# Mutating a nanobody against a DUF1292 protein

The target is a DUF1292 domain-containing protein from Eubacteriales.

Target sequence: MEEYEVIRIPVSDGTEKEFAIMDTFTVEEKHYMAVSLIEEDEIQEGVYLYRYRDAEDGDIVVEQITEPAEYKRVSRAYEAR

Starting nanobody, numbered sequentially along the chain: QVQLQESGGGSVQAGGSLKLSCAASGRSISRLAIGWFRQAPGQDREFVATIGLLGRAKYADSVKGRFTISRDNAKNTGYLQMNSLKPEDTAVYYCAASRYTGATTLEEYAYWGQGTQVTVSS

A model of the two together, with the target as the first chain:
């Protein structure tokens, strides 16, 4: 079975979900990742796009892309890859 | 499934440098986080450094600025460059691998090497 690196992302209900990191890329000097939800050790259909940035001590802050224009721009960049 | 073997340990004077290697076999580690832990006599095994697929490294506070973790996926090998070594760095150093990016706890690491001794004398 193919393995993907996994990232845990806090979600709005106070829990963390596990996501497979499918790809990473840069758009206009900002970093983005394409991730897929993992449930019961299975990668689910669908891709979510998040912005990420470095935090102190090598931690990564994952941020939701809330502006529709940004999301569209990042989606187009992901699709062209 | 993955077998890990450390090398590069030894004895060095304080202020010196060593580079540890972690050779993986059984399968590729290109999609795993690589970690280094260490254990001094009479102490718990402690986190030293980790590097994941994103290329981001995390370090224990005690080694920041002195140690550098890296990897060469083509050689299926991880590395730990240790500079400005202190007597307090004396320990058995363990290579480990995890599917979780940024993992800093023992429980997150599924694969472990046998360890290599590093001794730093004053």
């Amino acid at each position: 079975m193919e393995e993907y690196e996994v990232i845990r992302i806090p979600v709005s209900d106070g829990t963390e979900k596990e996501f497979a990191i499918m790809d990473t890329f840069t758009v206009e000097e900002k970093h983005y990742m394409a991730v897929s939800l993992i449930e019961e050790d299975e990668i689910q259909e669908g891709v979510y796009l998040y912005r990420y940035r470095d935090a102190e001590d090598g931690d990564i802050v994952v941020e939701q892309i809330t502006e529709p224009a940004e999301y569209k721009r990042v989606s187009r960049a992901y699709e062209a890859r | 499934q993955v077998q890990l073997q450390e090398s590069g340990g030894g004895s060095v004077q304080a202020g010196g440098s060593l580079k540890l290697s972690c050779a993986a076999s059984g399968r590729s580690i290109s999609r795993l986080a690589i970690g280094w832990f260490r254990q001094a006599p009479g102490q718990d095994r402690e986190f030293v450094a980790t590097i994941g697929l994103l290329g981001r490294a995390k370090y224990a506070d005690s080694v920041k600025g002195r140690f550098t973790i890296s990897r060469d996926n083509a050689k299926n090998t991880g590395y730990l460059q240790m500079n400005s070594l202190k007597p307090e760095d004396t320990a058995v150093y363990y290579c480990a691998a995890s599917r979780y990016t940024g993992a800093t706890t023992l429980e997150e690491y599924a694969y472990w090497g046998q360890g290599t001794q590093v001794t730093v004398s004053s």

Every structure and binding outcome here is a computational prediction, and none has been measured.

## The binder's CDR2 and CDR3 loops

Round 1. Does mutating the binder's arginine 99 to glycine reduce its predicted affinity?

Prediction: Yes, affinity seems to decrease. Neither the starting nanobody nor this CDR3 variant can be placed reliably on the target, so contacts cannot explain the drop. The starting sequence remains the working design.

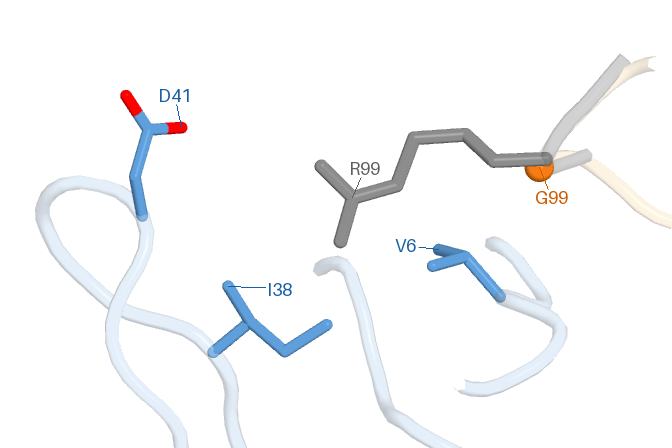
Arginine 99 to glycine, with the old side chain in gray, the new residue in orange, and target Val6, Ile38 and Asp41 in blue. Only one of the repeated predictions is pictured each time, with dashes for its possible hydrogen bonds; the text follows the consensus of the predictions, so the two can differ.

Round 2. Does lysine 58 to arginine weaken or strengthen the binder's modelled grip?

Prediction: Neither, the grip is essentially unchanged. The swap preserves a positive charge in CDR2, and the binding geometry stays uncertain. Lys58 is kept.

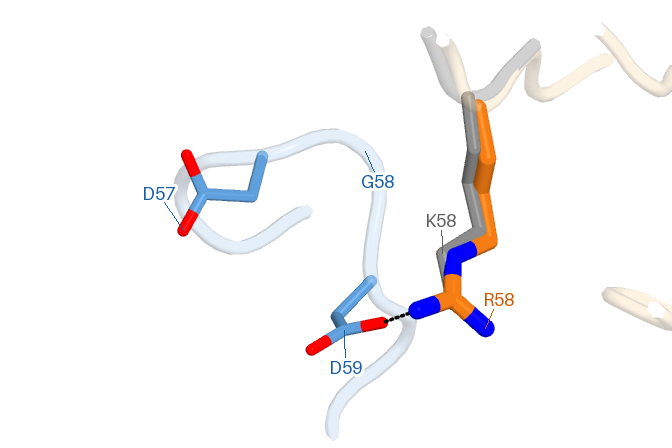
Binder lysine 58 to arginine, with target Asp57, Gly58 and Asp59.

Round 3. Does glutamate 108 to aspartate enhance predicted binding?

Prediction: No, binding is about the same. The model now places the shorter CDR3 side chain in a salt bridge with target Arg8, but this brings no clear advantage, and Glu108 stays.

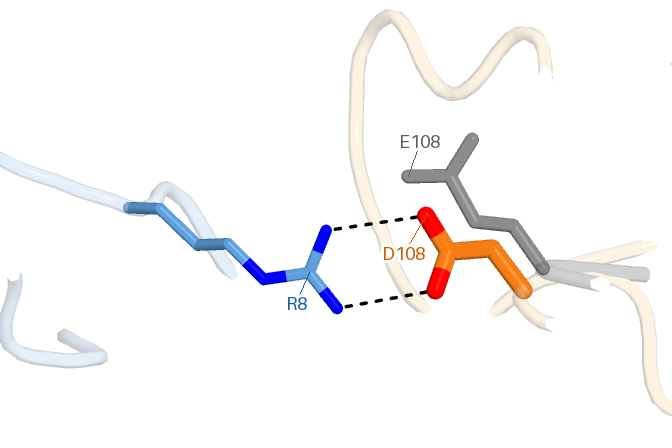
Glutamate 108 to aspartate, with target Arg8.

Round 4. Is the threonine 101 to serine variant expected to be at least as good as the working design?

Prediction: Yes, it matches it. Serine keeps the hydroxyl and drops a methyl group, and neither version docks convincingly enough to show contacts. The working design keeps Thr101.

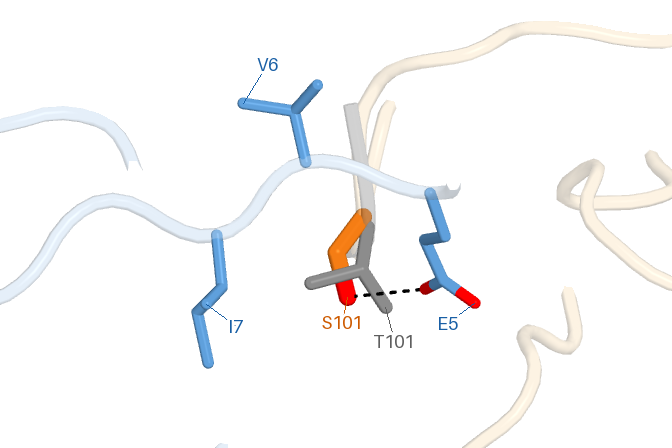
Threonine 101 to serine, with target Glu5, Val6 and Ile7.

Round 5. Does arginine 56 to isoleucine, in CDR2, lower the computed affinity?

Prediction: No, affinity seems to rise sharply. The previously uncertain complex takes a definite shape, with Ile56 nestled against target Tyr52, Asp54, Gly58 and Ile60. The ring of Tyr52 and the hydrocarbon of Ile60 probably suit a compact nonpolar partner better than a long, charged one. Ile56 joins the working design.

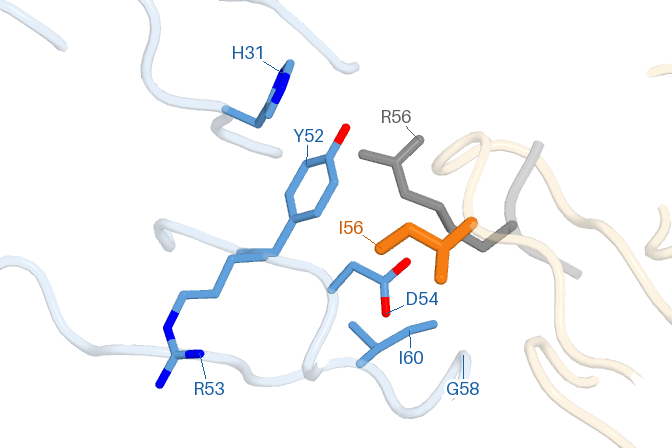
Arginine 56 to isoleucine, with target residues including Tyr52, Asp54, Gly58 and Ile60.

## CDR3 beside target Val6 and Arg8

Round 6. Does tyrosine 100 to glycine loosen or tighten the predicted grip?

Prediction: It loosens it greatly. Tyr100 rests against target Val6 and Arg8, whereas the glycine variant has no dependable placement. Glycine removes the side chain and frees the backbone, and either effect could unsettle CDR3. The mutation is dropped.

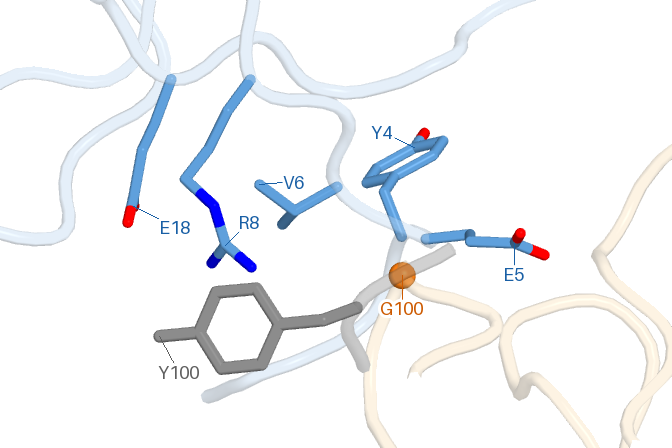
Tyrosine 100 to glycine, overlaid on the earlier design's pose, with target Val6, Arg8 and Glu18.

Round 7. Does tyrosine 100 to leucine improve modelled binding?

Prediction: No, binding is essentially unaltered. Leu100 still touches target Arg8 but not Val6, while binder Arg99 gains contact with target Glu3. An aromatic ring therefore seems dispensable here, although leucine offers no gain and is not adopted.

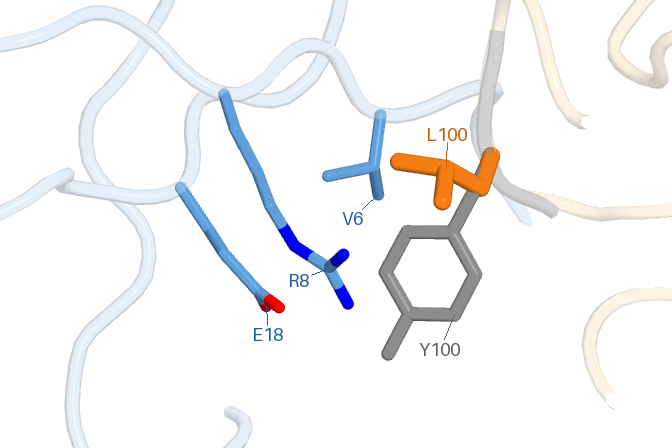
Tyrosine 100 to leucine, with target Val6, Arg8 and Glu18.

Round 8. Does tyrosine 100 to arginine clear the bar set by the working design?

Prediction: Yes, and surpasses it. In place of tyrosine's packing, Arg100 forms a salt bridge with target Glu18, and binder Thr101 gains a hydrogen bond to the backbone of target Val6. These gains apparently outweigh putting a positive charge near target Arg8. Arg100 is carried forward with Ile56.

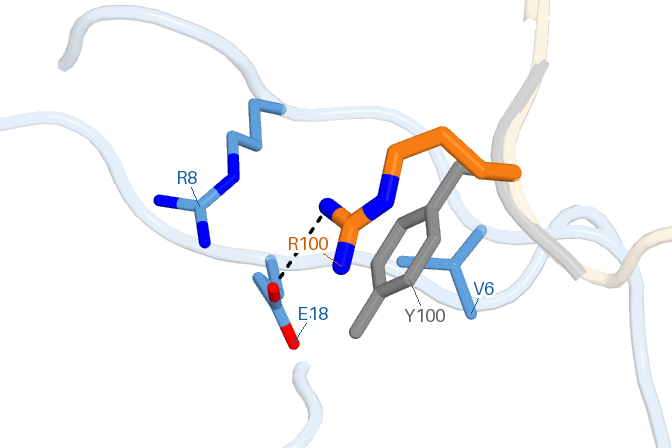
Tyrosine 100 to arginine, with target Val6, Arg8 and Glu18.

## The target's Ile60 patch and N-terminal stretch

Round 9. Does isoleucine 56 to threonine reduce the binder's expected affinity?

Prediction: Yes, affinity seems to fall steeply. Thr56 still touches target Gly58 and Ile60 and adds a hydrogen bond to the Gly58 backbone, but it loses Tyr52 and Asp54. Elsewhere, binder Arg31 loses its salt bridge to target Glu2, Leu54 its backbone hydrogen bond to target Tyr52, and Thr101 its packing against target Ile7.

With both arginine and threonine faring poorly, the site appears to favor nonpolar bulk. Ile56 stays.

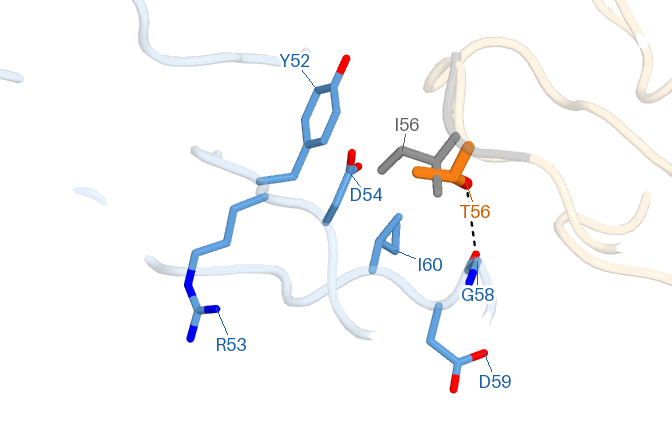
Isoleucine 56 to threonine, with target Tyr52, Asp54, Gly58 and Ile60.

Round 10. Is arginine 99 to serine expected to weaken or strengthen the grip?

Prediction: Neither, it barely changes. Serine gives up arginine's contact with target Glu3 but retains the backbone-to-backbone hydrogen bond with target Val6. The main chain may be what matters here, which would fit flexible glycine doing worse in round 1, albeit in an earlier design. Arg99 is retained.

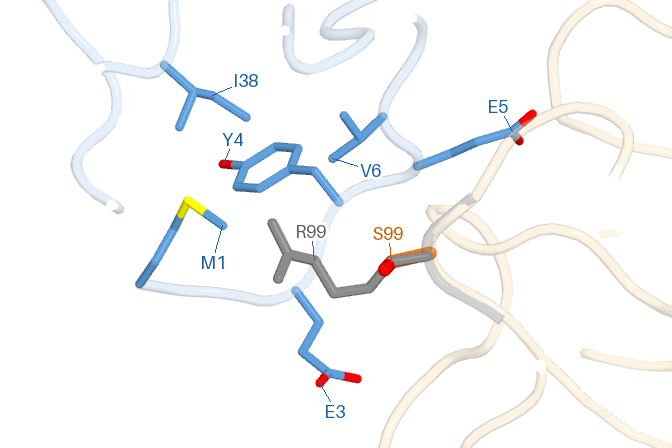
Arginine 99 to serine, with target residues including Glu3 and Val6.

Round 11. Does arginine 31 to tryptophan, in CDR1, enhance computed binding?

Prediction: No, it reduces binding. Arg31 makes a salt bridge with target Glu2, packs against and hydrogen bonds to Tyr4, and pairs with the backbone of Glu5. Tryptophan keeps the packing and backbone pairing and also touches target Glu3, but forfeits the polar side-chain links.

Binder Arg27 gains a salt bridge to that same Glu3, while binder Tyr111 loses its hold on it and Thr101 loses a hydrogen bond to the target Val6 backbone. A bulky neutral ring seems a poorer fit for this acidic stretch, and Arg31 stays.

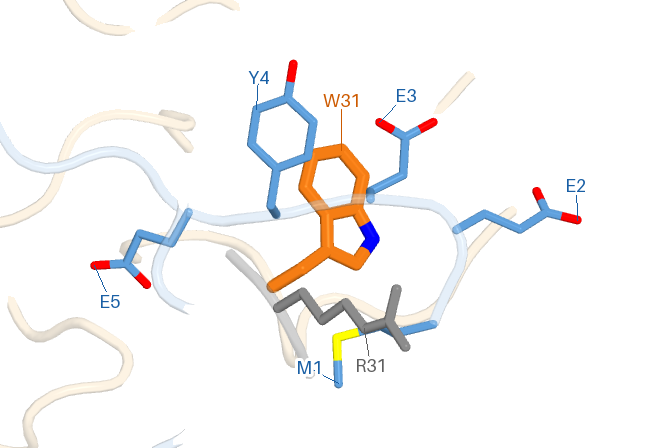
Arginine 31 to tryptophan, with target Glu2, Glu3, Tyr4 and Glu5.

Round 12. Does glycine 102 to glutamine give a binder at least as good as the working design?

Prediction: Yes, it gives a better one. Gly102 has no consistent partner, while Gln102 lies against target Ile60 and hydrogen bonds to the backbone of target Gly58. Its length and amide tip probably help by extending CDR3 onto the patch that binder Ile56 occupies, even though Thr101 gives up a hydrogen bond to the target Val6 backbone. Gln102 enters the working design.

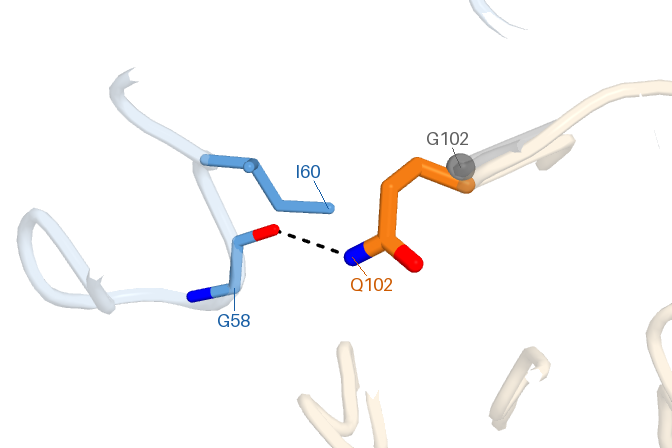
Glycine 102 to glutamine, with target Gly58 and Ile60.

Round 13. Does arginine 31 to isoleucine decrease predicted affinity?

Prediction: Yes, by a wide margin. In the current working design, Arg31 leans on target Tyr4 and pairs with the Glu5 backbone. Ile31 preserves the pairing but trades Tyr4 for target Glu2 and Glu3, while binder Thr101 gains packing against target Val6. A branched hydrocarbon is plausibly a poor neighbor for these glutamates. The mutation is discarded.

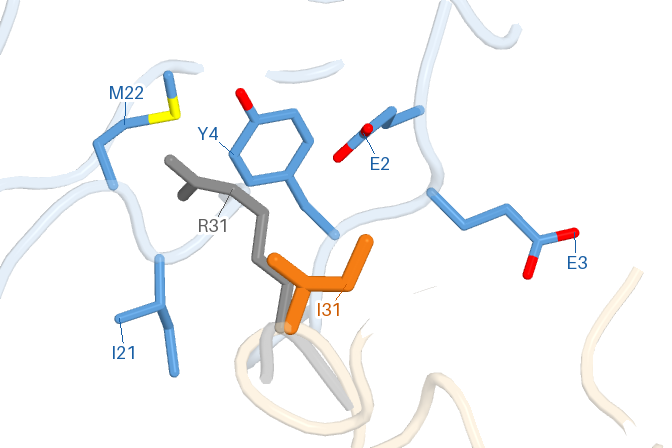
Arginine 31 to isoleucine, with target residues including Glu2, Glu3 and Tyr4.

## The CDR1 and CDR2 surface

Round 14. Does the binder's leucine 53 to valine mutation weaken or strengthen its modelled hold?

Prediction: It weakens it severely. Leu53 sits against target Glu5 and Ile21, and its backbone hydrogen bonds to Glu5. With valine, the model no longer settles on a binding mode. Valine is also nonpolar, so its shorter reach or its branching near the backbone is the likely problem. Leu53 stays.

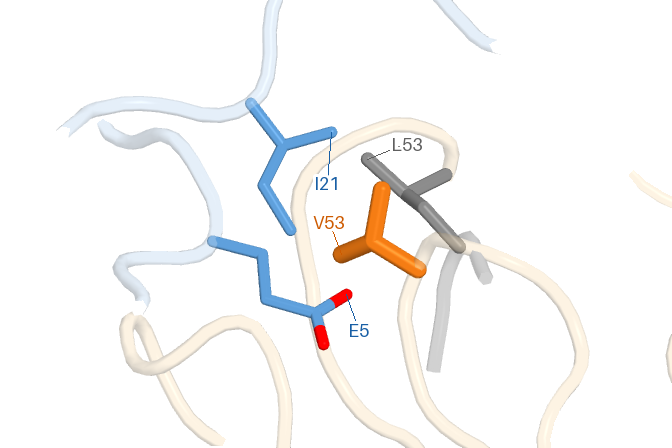
Leucine 53 to valine, overlaid on the earlier design's pose, with target Glu5 and Ile21.

Round 15. Is alanine 33 to lysine expected to enhance binding?

Prediction: No, it greatly reduces binding. Ala33 only grazes target Glu5, and the lysine variant cannot be positioned with confidence. Although a positive charge might seem attractive beside a glutamate, there may be no room for so long a side chain. Ala33 is kept.

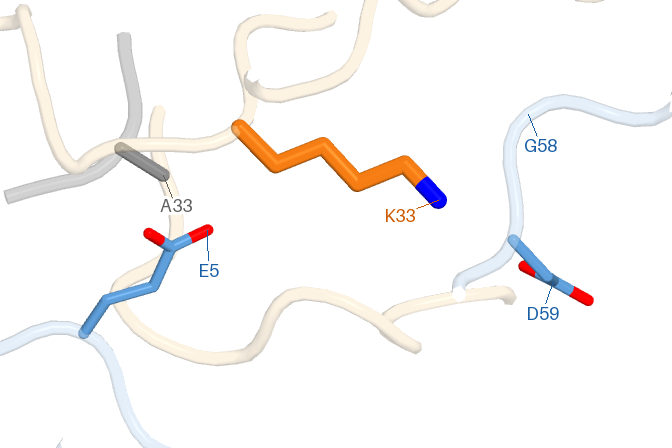
Alanine 33 to lysine, with target Glu5, Gly58 and Asp59.

Round 16. Does the arginine 31 to lysine variant measure up to the working design?

Prediction: Yes, it matches it. Lys31 reproduces both the packing against target Tyr4 and the backbone pairing with Glu5. Set beside tryptophan and isoleucine, this suggests a preference for a long, flexible, positive side chain. With nothing gained, Arg31 remains.

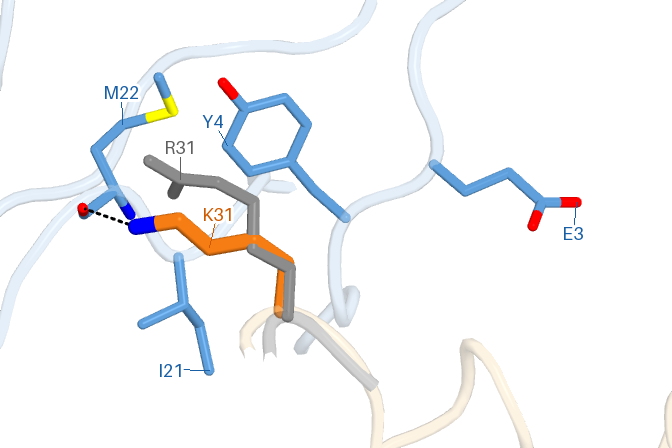
Arginine 31 to lysine, with target Glu3, Tyr4, Ile21 and Met22.

Round 17. Does arginine 27 to lysine reduce the computed affinity?

Prediction: No, affinity seems steady. Arg27 forms a salt bridge with target Glu3, whereas Lys27 makes no lasting contact. That bridge appears to matter little, at least while the positive charge is preserved. The working design keeps Arg27.

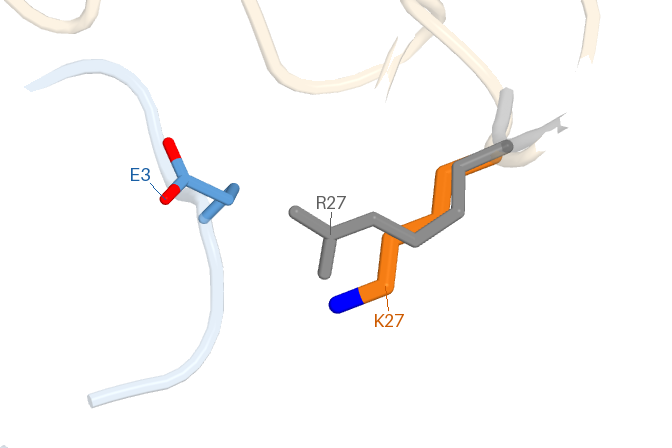
Arginine 27 to lysine, with target Glu3.

Round 18. Does leucine 54 to asparagine loosen or tighten the binder's predicted grip?

Prediction: It loosens it drastically. Leu54 lies among target Ile21, Met33, Tyr52 and Ile60, with its backbone hydrogen bonded to Tyr52. The asparagine variant finds no reliable fit. The side chains are similar in size, so the likely cost is placing a polar amide in a hydrophobic cluster. Leu54 stays.

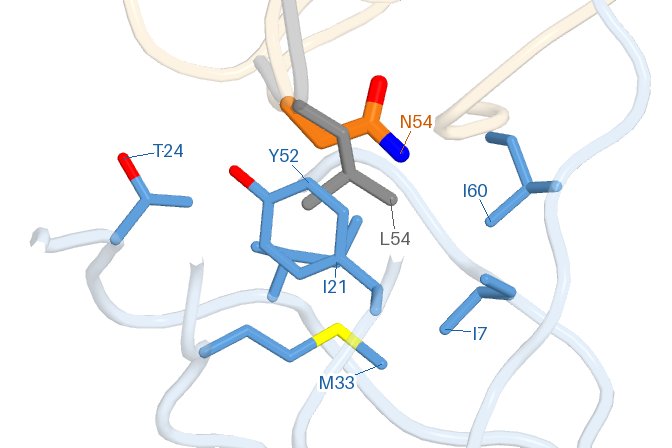
Leucine 54 to asparagine, overlaid on the earlier design's pose, with target Ile21, Met33, Tyr52 and Ile60.

## The whole interface

The best design combines arginine 56 to isoleucine, tyrosine 100 to arginine and glycine 102 to glutamine. It is predicted to bind far better than the starting nanobody, with a confidently modelled interface.

Final sequence: QVQLQESGGGSVQAGGSLKLSCAASGRSISRLAIGWFRQAPGQDREFVATIGLLGIAKYADSVKGRFTISRDNAKNTGYLQMNSLKPEDTAVYYCAASRRTQATTLEEYAYWGQGTQVTVSS

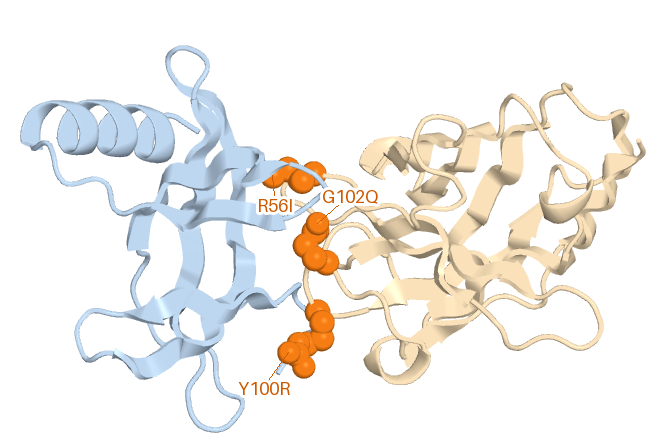
The final complex, with the target in pale blue, the binder in pale orange and the mutated side chains as orange spheres.

Above all, the predictions favor a nonpolar CDR2 against target Ile21, Met33, Tyr52 and Ile60. That means leucine at binder positions 53 and 54 and isoleucine at 56, supported from CDR3 by Gln102. Nearby, binder Lys58 and Lys64 form modelled salt bridges with target Asp59 and Asp57, respectively, though no mutation tests the value of those charges.

Along the target's acidic N-terminal stretch, the models favor backbone pairing, from binder position 31 to target Glu5 and from positions 99 and 101 to target Val6. Position 31 does best with arginine or lysine, while 99 tolerates serine and 27 tolerates lysine. Arginine is the best residue tried at 100, although its salt bridge to target Glu18 is not among the final model's contacts.

The predictions argue against glycine at 99 or 100, tryptophan or isoleucine at 31, lysine in place of the small Ala33, a shorter side chain at 53, and polar or charged replacements in the hydrophobic core of the interface at 54 and 56.